# Tuning a minibinder against a dehydrogenase NAD-binding domain

The surface this binder covers combines an exposed β-strand edge, a largely hydrophobic helix face and a neighboring methionine-bearing loop. It belongs to a 3-hydroxyacyl-CoA dehydrogenase NAD binding domain-containing protein.

Target sequence: MSDSIERVAVIGSGVMGAGIAAHCANAGCEVLLLDIVRDENDRNSVANSAIQQMMKSNPEMLMHKRNAKLITAGNIKDDLAKLSEVDWVVEVVIENLDIKRNLYASMSEHIGPNTIVTSNTSTLLVPN

The starting design is a 63-residue minibinder that meets this surface with a strand, two helices and their loops.

Starting sequence: PSFPANYYIIGVREPKEVTSESLLEFVRQLQEIAKEQPSLKKVLEKLLKSVEEWKKKEKAARQ

Structure prediction before any mutation:
Amino acid sequence: MSDSIERVAVIGSGVMGAGIAAHCANAGCEVLLLDIVRDENDRNSVANSAIQQMMKSNPEMLMHKRNAKLITAGNIKDDLAKLSEVDWVVEVVIENLDIKRNLYASMSEHIGPNTIVTSNTSTLLVPN
Amino acid sequence: PSFPANYYIIGVREPKEVTSESLLEFVRQLQEIAKEQPSLKKVLEKLLKSVEEWKKKEKAARQ
């Protein structure tokens, strides 16, 4: 059991998710950045687009361009099982009750007993 | 229950664009969680440093 955070999953690649992923990479973490499948021919396109925008940001959020190599794109249909391998899950999907409920139902079987989960919501309760 | 006991809720409004202010608020709320989850302390120190350095660049770009 790790007593430090080395592997992070960020669920949601919007404004906050991309920013959190970039700064976690700056902190030396391996980051799995997940979002929805929008295009069946490019299933990780949403998260990949967020990584590409992060690399083009001005001012740049990544301390070094090589830190982008710490960030891996994925999606919530194919890659949720990988949550068993992370120390910390940061959930920053859009504040929609049905979306968050379905996500947590899908994630719950994969998250380890010592993994920290933080959910960002200003107006919703996170279902357990 | 069989689900993880380590679930936490934070409340940071999604900004129109990422800013150092929104990221610092995120870190601040995590610092409260770190009182219960000490494994977060080191990564939070590094995150704070990273966001503060970015804040300097953000401020300079607005000059």

All structures and binding effects here are computed predictions, not experimental measurements. Each candidate adds mutations to the reference, the best design so far. Mutations are always in the binder, and target residues are identified as such.

## Candidate 1

With Ile9 to Arg, Leu40 to Glu and Glu58 to Ile included, the binder is predicted to fall far short of the starting design. No reliable pose emerges. Leu40 normally nestles against target Ile5, Trp88 and Ile116, whereas the other two positions are peripheral. Burying a charge is a plausible cause, though the mutations are not tested separately.

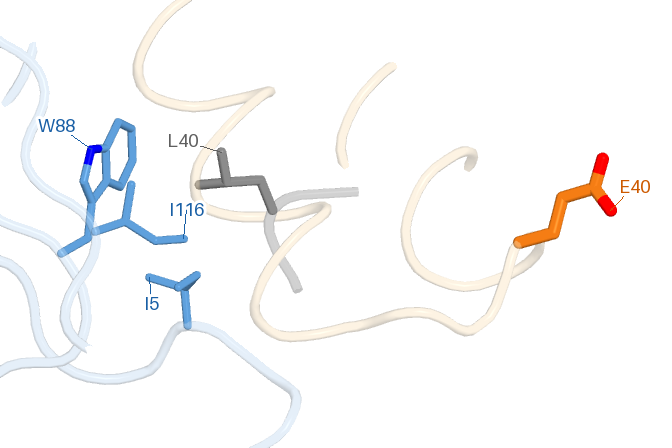
Leu40 to Glu, overlaid on the earlier pose near target Ile5, Trp88 and Ile116, with the old side chain gray, the new one orange and target residues blue. Throughout, dashed lines are the polar contacts of just the one model drawn; the text follows the consensus of the predictions, so the two can differ.

## Candidate 2

The expected effect of Tyr8 to Phe and Val51 to Trp is weaker binding. Phe8 keeps the backbone hydrogen bonds to target Val117 and Ser119, but Trp51 only grazes target His23, which valine rests against. The large indole may fit poorly here.

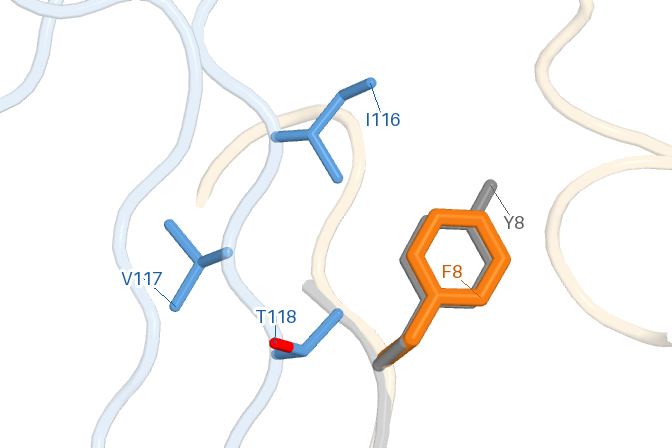
Tyr8 to Phe beside target Ile116, Val117 and Thr118.

## Candidate 3

Ser39 to Ala, Val51 to Thr and Trp54 to Phe are together neutral for predicted binding, so the reference stays. Ala39 still meets target Asp3, while Thr51 loosens against target His23. Phe54 loses the indole's hydrogen bond to the backbone of target Pro59 but preserves the aromatic packing, suggesting that this bond is dispensable.

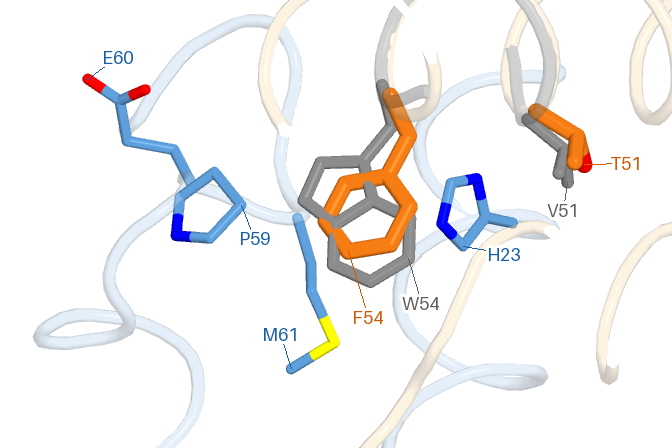
Trp54 to Phe and Val51 to Thr near target His23, Pro59, Glu60 and Met61.

## Candidate 4

The Leu23 to His and Lys46 to Val mutations compromise predicted affinity. The binder's new histidine hydrogen-bonds to the backbone of target Met16 and touches more of that helix, while Val46 still meets target Ala27. These contacts do not explain the loss, although partly burying a polar ring may be costly.

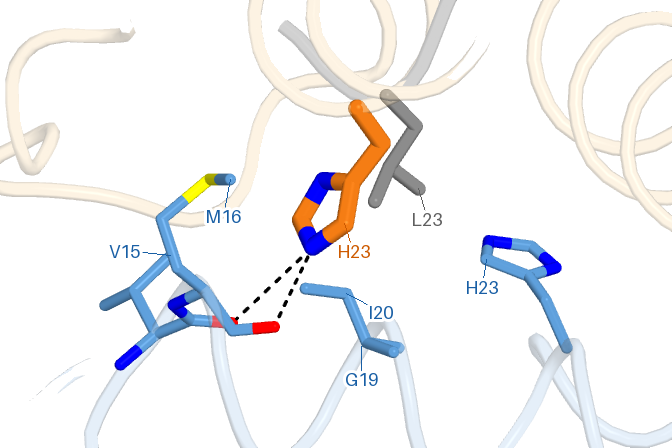
Leu23 to His against target Met16, Gly19, Ile20 and His23.

## Candidate 5

As long as it carries Pro15 to Phe, Val18 to Trp and Trp54 to Pro, the binder is expected to underperform the reference. Trp18 gains contacts along the target helix, but Phe15 loses proline's packing, and Pro54 abandons target His23, Pro59 and Met61. Proline also lacks a backbone NH and may disturb the binder's second helix.

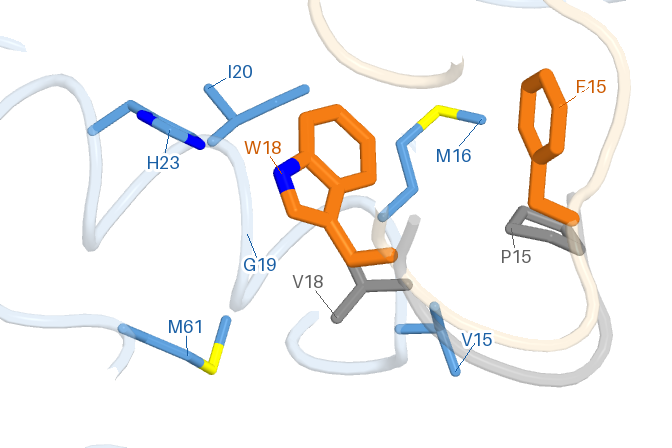
Val18 to Trp and Pro15 to Phe near target Val15, Met16, His23 and Met61.

## Candidate 6

Gly11 to Ser and Lys16 to Ile leave modelled binding neither stronger nor weaker. Ser11 adds a hydrogen bond to the backbone of target Thr121, and position 16 stays peripheral. A new hydrogen bond may gain little when it simply replaces one with water.

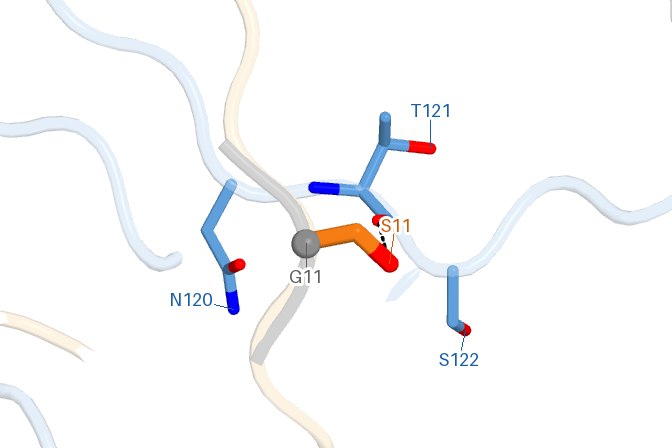
Gly11 to Ser beside target Asn120, Thr121 and Ser122.

## Candidate 7

Tyr7 to Trp with Arg13 to Leu is neutral for computed binding. Trp7 holds on to target Tyr104 and Val117, reaches target Met107 and hydrogen-bonds to target Ser119. Position 13 remains marginal. Packing lost by binder Pro15 and Leu23 may offset the gains.

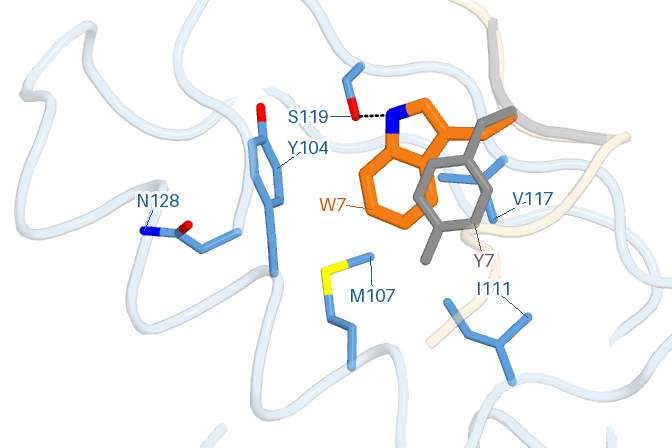
Tyr7 to Trp among target Tyr104, Met107, Val117 and Ser119.

## Candidate 8

The Tyr7 to Leu and Val51 to His mutations lower predicted affinity. Leu7 retains target Val117 but loses target Tyr104, and His51 only brushes target His23. Position 7 may prefer an aromatic ring, or position 51 may dislike one, as candidate 2 also suggests.

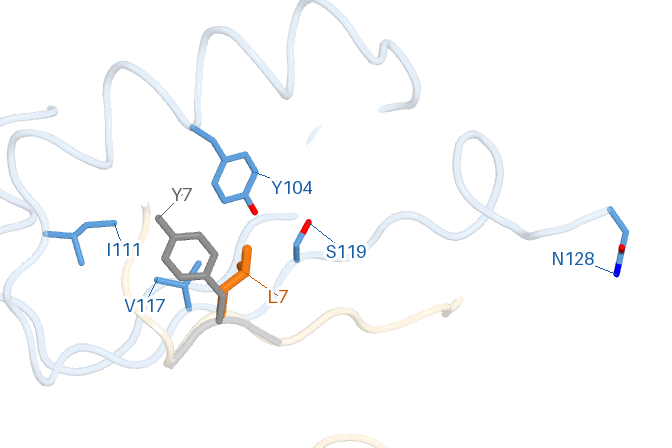
Tyr7 to Leu near target Tyr104, Ile111 and Val117.

## Candidate 9

With Gly11 to His, Lys41 to Arg and Glu53 to Trp included, the binder is predicted to outbind the reference. Glu53 has no lasting target contact, whereas Trp53 lies against target Met61, Leu62 and Met63, a hydrophobic stretch suited to a broad ring. His11 settles against target Thr121, and position 41 stays off the interface. Trp53 is the likeliest contributor, though it is not isolated here. All three mutations carry forward in the new reference.

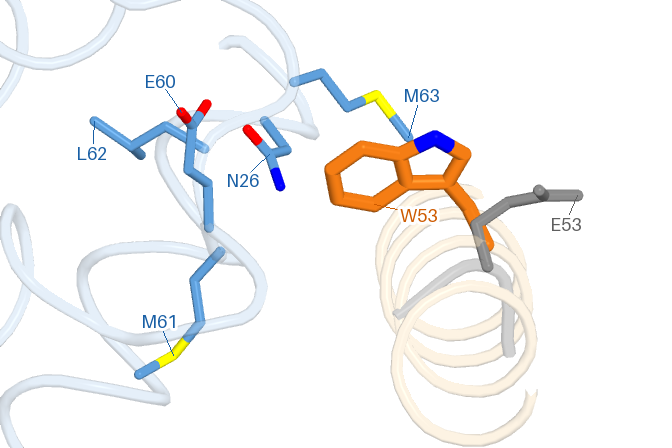
Glu53 to Trp beside target Met61, Leu62 and Met63.

## Candidate 10

The expected effect of Val12 to Ala, Glu14 to Asp and Phe26 to Ile is essentially unchanged binding. The shorter Asp14 loses the hydrogen bonds to target Val15 and Met16, while Ala12 makes a backbone bond with target Thr121. Ile26 trades target Ile20, Trp88 and Val90 for target Met16, so position 26 apparently need not be aromatic.

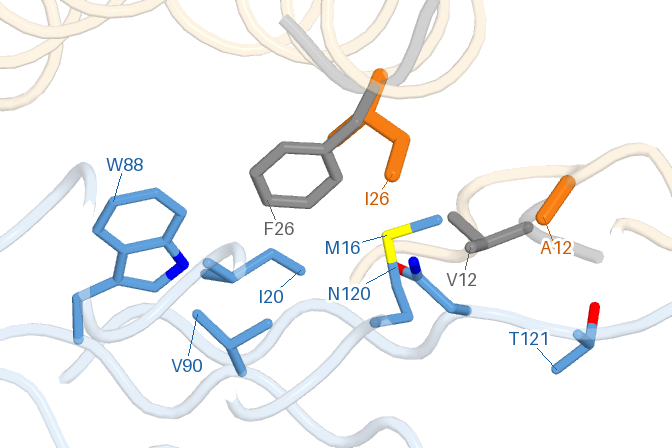
Phe26 to Ile and Val12 to Ala near target Met16, Ile20, Trp88 and Thr121.

## Candidate 11

Ile10 to Val, Leu23 to Val and Phe26 to Ala are together strongly unfavorable for predicted binding. Val10 keeps its strand pairing but loses packing against target Thr118 and Asn120. Val23 still meets target His23, while Ala26 hardly reaches the target. Shrinking three hydrophobic side chains at once probably leaves the interface underfilled.

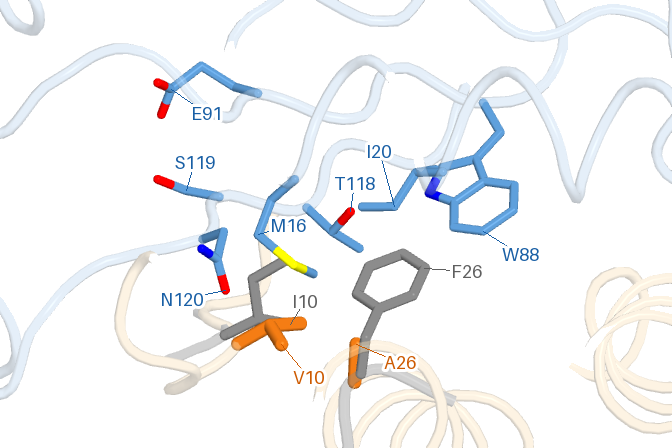
Ile10 to Val and Phe26 to Ala near target Ile20, Trp88, Thr118 and Asn120.

## Candidate 12

The Asn6 to Ser, His11 to Phe and Arg13 to Lys mutations leave computed affinity about level. Ser6 exchanges a hydrogen bond to target Pro113 for backbone pairing with target Thr115. Phe11 covers target Thr121 and Ser122, and Lys13 makes no stable contact. These loop positions seem permissive.

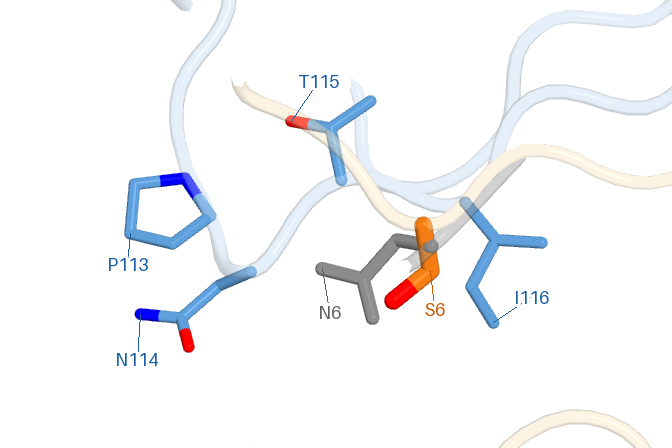
Asn6 to Ser beside target Pro113, Asn114, Thr115 and Ile116.

## Candidate 13

Carrying Ile10 to Leu and Glu14 to Val, the binder is expected to track the reference closely. Leu10, the same size as isoleucine, preserves the strand pairing and the contact with target Thr118. Val14 leans on target Met16 without glutamate's hydrogen bonds, which again look dispensable.

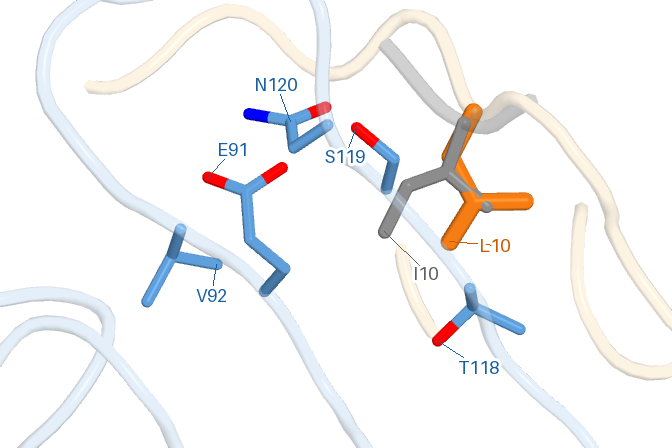
Ile10 to Leu near target Val92, Thr118, Ser119 and Asn120.

## Candidate 14

The predicted effect of Glu52 to Arg and Trp53 to Phe is that binding weakens. Position 52 stays off the target in both forms. Phe53 reaches only target Met63, giving up target Met61 and Leu62. This supports a role for the indole's breadth, although the charge reversal could also matter.

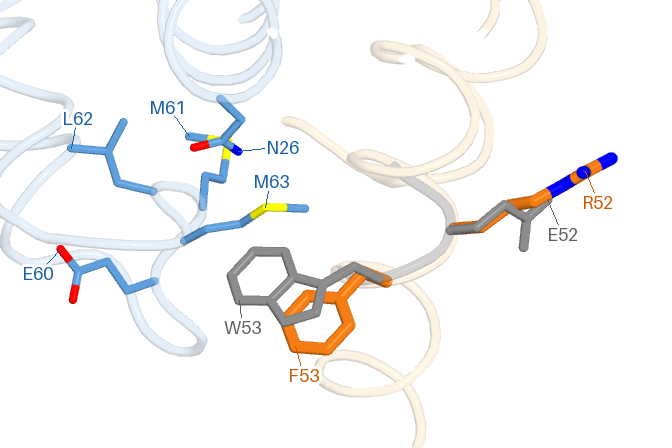
Trp53 to Phe and Glu52 to Arg, shown with target Met61, Leu62 and Met63.

## Candidate 15

Phe26 to Leu with Trp54 to Phe is favorable for modelled binding. Leu26 keeps target Ile20 but releases target Trp88 and Val90. Phe54 sits against target His23, Pro59, Glu60 and Met61 without tryptophan's hydrogen bonds. Binder Val12 now reaches target Val92, and binder Leu47 reaches target Ala27, so the smaller side chains may let the binder seat better. Phe54 also appears in the neutral candidate 3, and neither mutation can take sole credit. Both carry forward in the new reference.

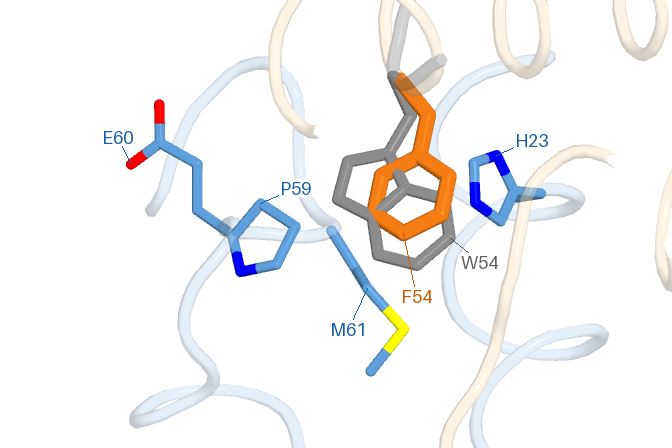
Trp54 to Phe against target His23, Pro59, Glu60 and Met61.

## Candidate 16

The Leu40 to Phe, Lys46 to Asn and Phe54 to Tyr mutations preserve predicted affinity without improving it. Phe40 loses target Ile5 but still offers a hydrophobic surface to target Trp88 and Ile116. Asn46 and Tyr54 keep their predecessors' contacts, and the added hydroxyl finds no hydrogen-bond partner on the target.

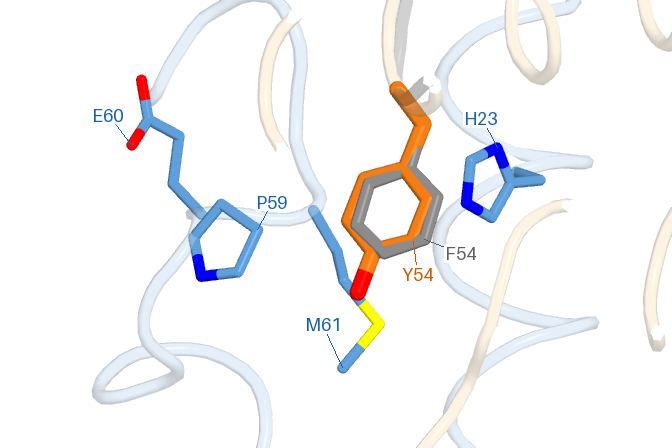
Phe54 to Tyr beside target His23, Pro59, Glu60 and Met61.

## Candidate 17

With Ile9 to Glu and Ser39 to Ala included, the binder is predicted to roughly match the reference. Glu9 rests on target Thr121, which isoleucine only skims, and Ala39 stays against target Asp3. Position 9 probably accepts a charge because it remains accessible to water.

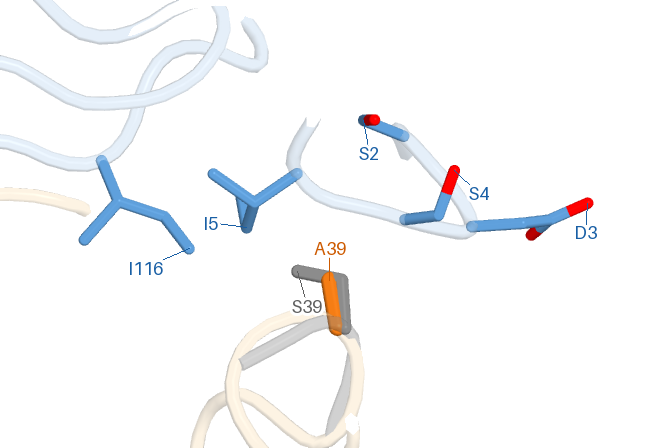
Ser39 to Ala near target Asp3, Ser4 and Ile5.

## Candidate 18

The expected effect of Asn6 to His, Ile10 to Tyr and Leu40 to Tyr is much weaker binding. His6 adds packing against target Asn114 and Ile116, Tyr10 hydrogen-bonds to the backbone of target Glu91, and Tyr40 keeps leucine's partners. The contacts alone do not account for the drop. Crowding or burial of the tyrosine hydroxyls may be responsible.

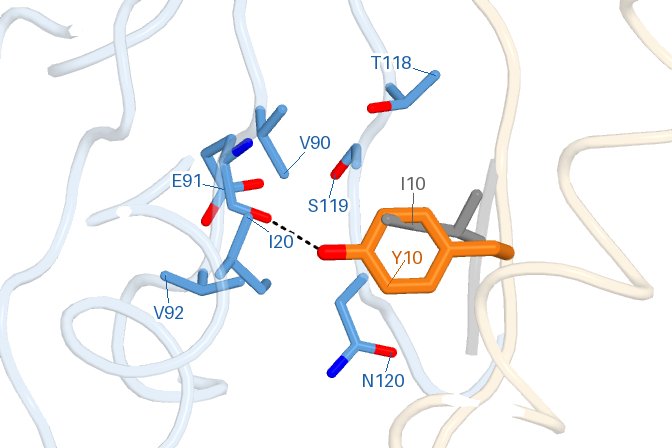
Ile10 to Tyr among target Val90, Glu91, Val92 and Thr118.

## The resulting design

Candidate 15 is the best overall. It carries Gly11 to His, Phe26 to Leu, Lys41 to Arg, Glu53 to Trp and Trp54 to Phe. It is predicted to bind far better than the starting design, and its interface is modelled with confidence.

Final sequence: PSFPANYYIIHVREPKEVTSESLLELVRQLQEIAKEQPSLRKVLEKLLKSVEWFKKKEKAARQ

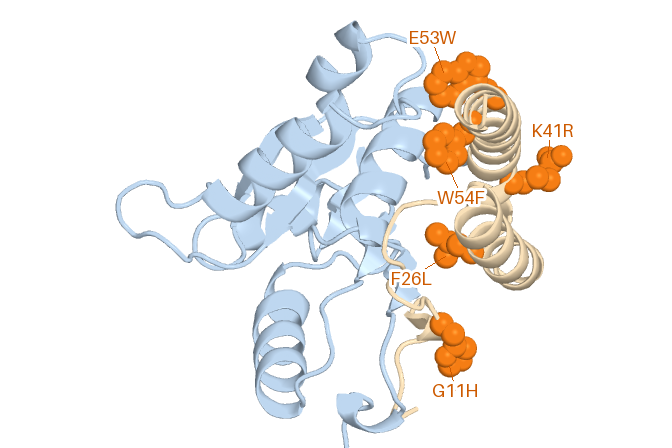
The final complex, with the target pale blue, the binder pale orange and side chains that differ from the start as orange spheres.

## What this target wants from a binder

The predictions favor a binder strand that pairs with target Val117 and Ser119 through the backbone of positions 6, 8 and 10. An aromatic residue at position 7 maintains contact with target Tyr104, and isoleucine or leucine suits position 10.

On the binder's helices, they favor leucines at 23, 26 and 40, facing target His23, Ile20 and the Ile5, Trp88 and Ile116 cluster, respectively. Binder Leu47 and Ser50 also engage the target helix, but their alternatives are untested. The target loop from Pro59 to Met63 is best served by tryptophan at binder position 53 and phenylalanine or tyrosine at 54.

The warnings are inferred from combined mutations: avoid a charge at binder position 40, histidine at 23, rings at 51, proline at 54, tyrosines at both 10 and 40, and shrinking 10, 23 and 26 together. Across these candidates, predicted binding seems to benefit more from well-fitted hydrophobic packing than from extra hydrogen bonds.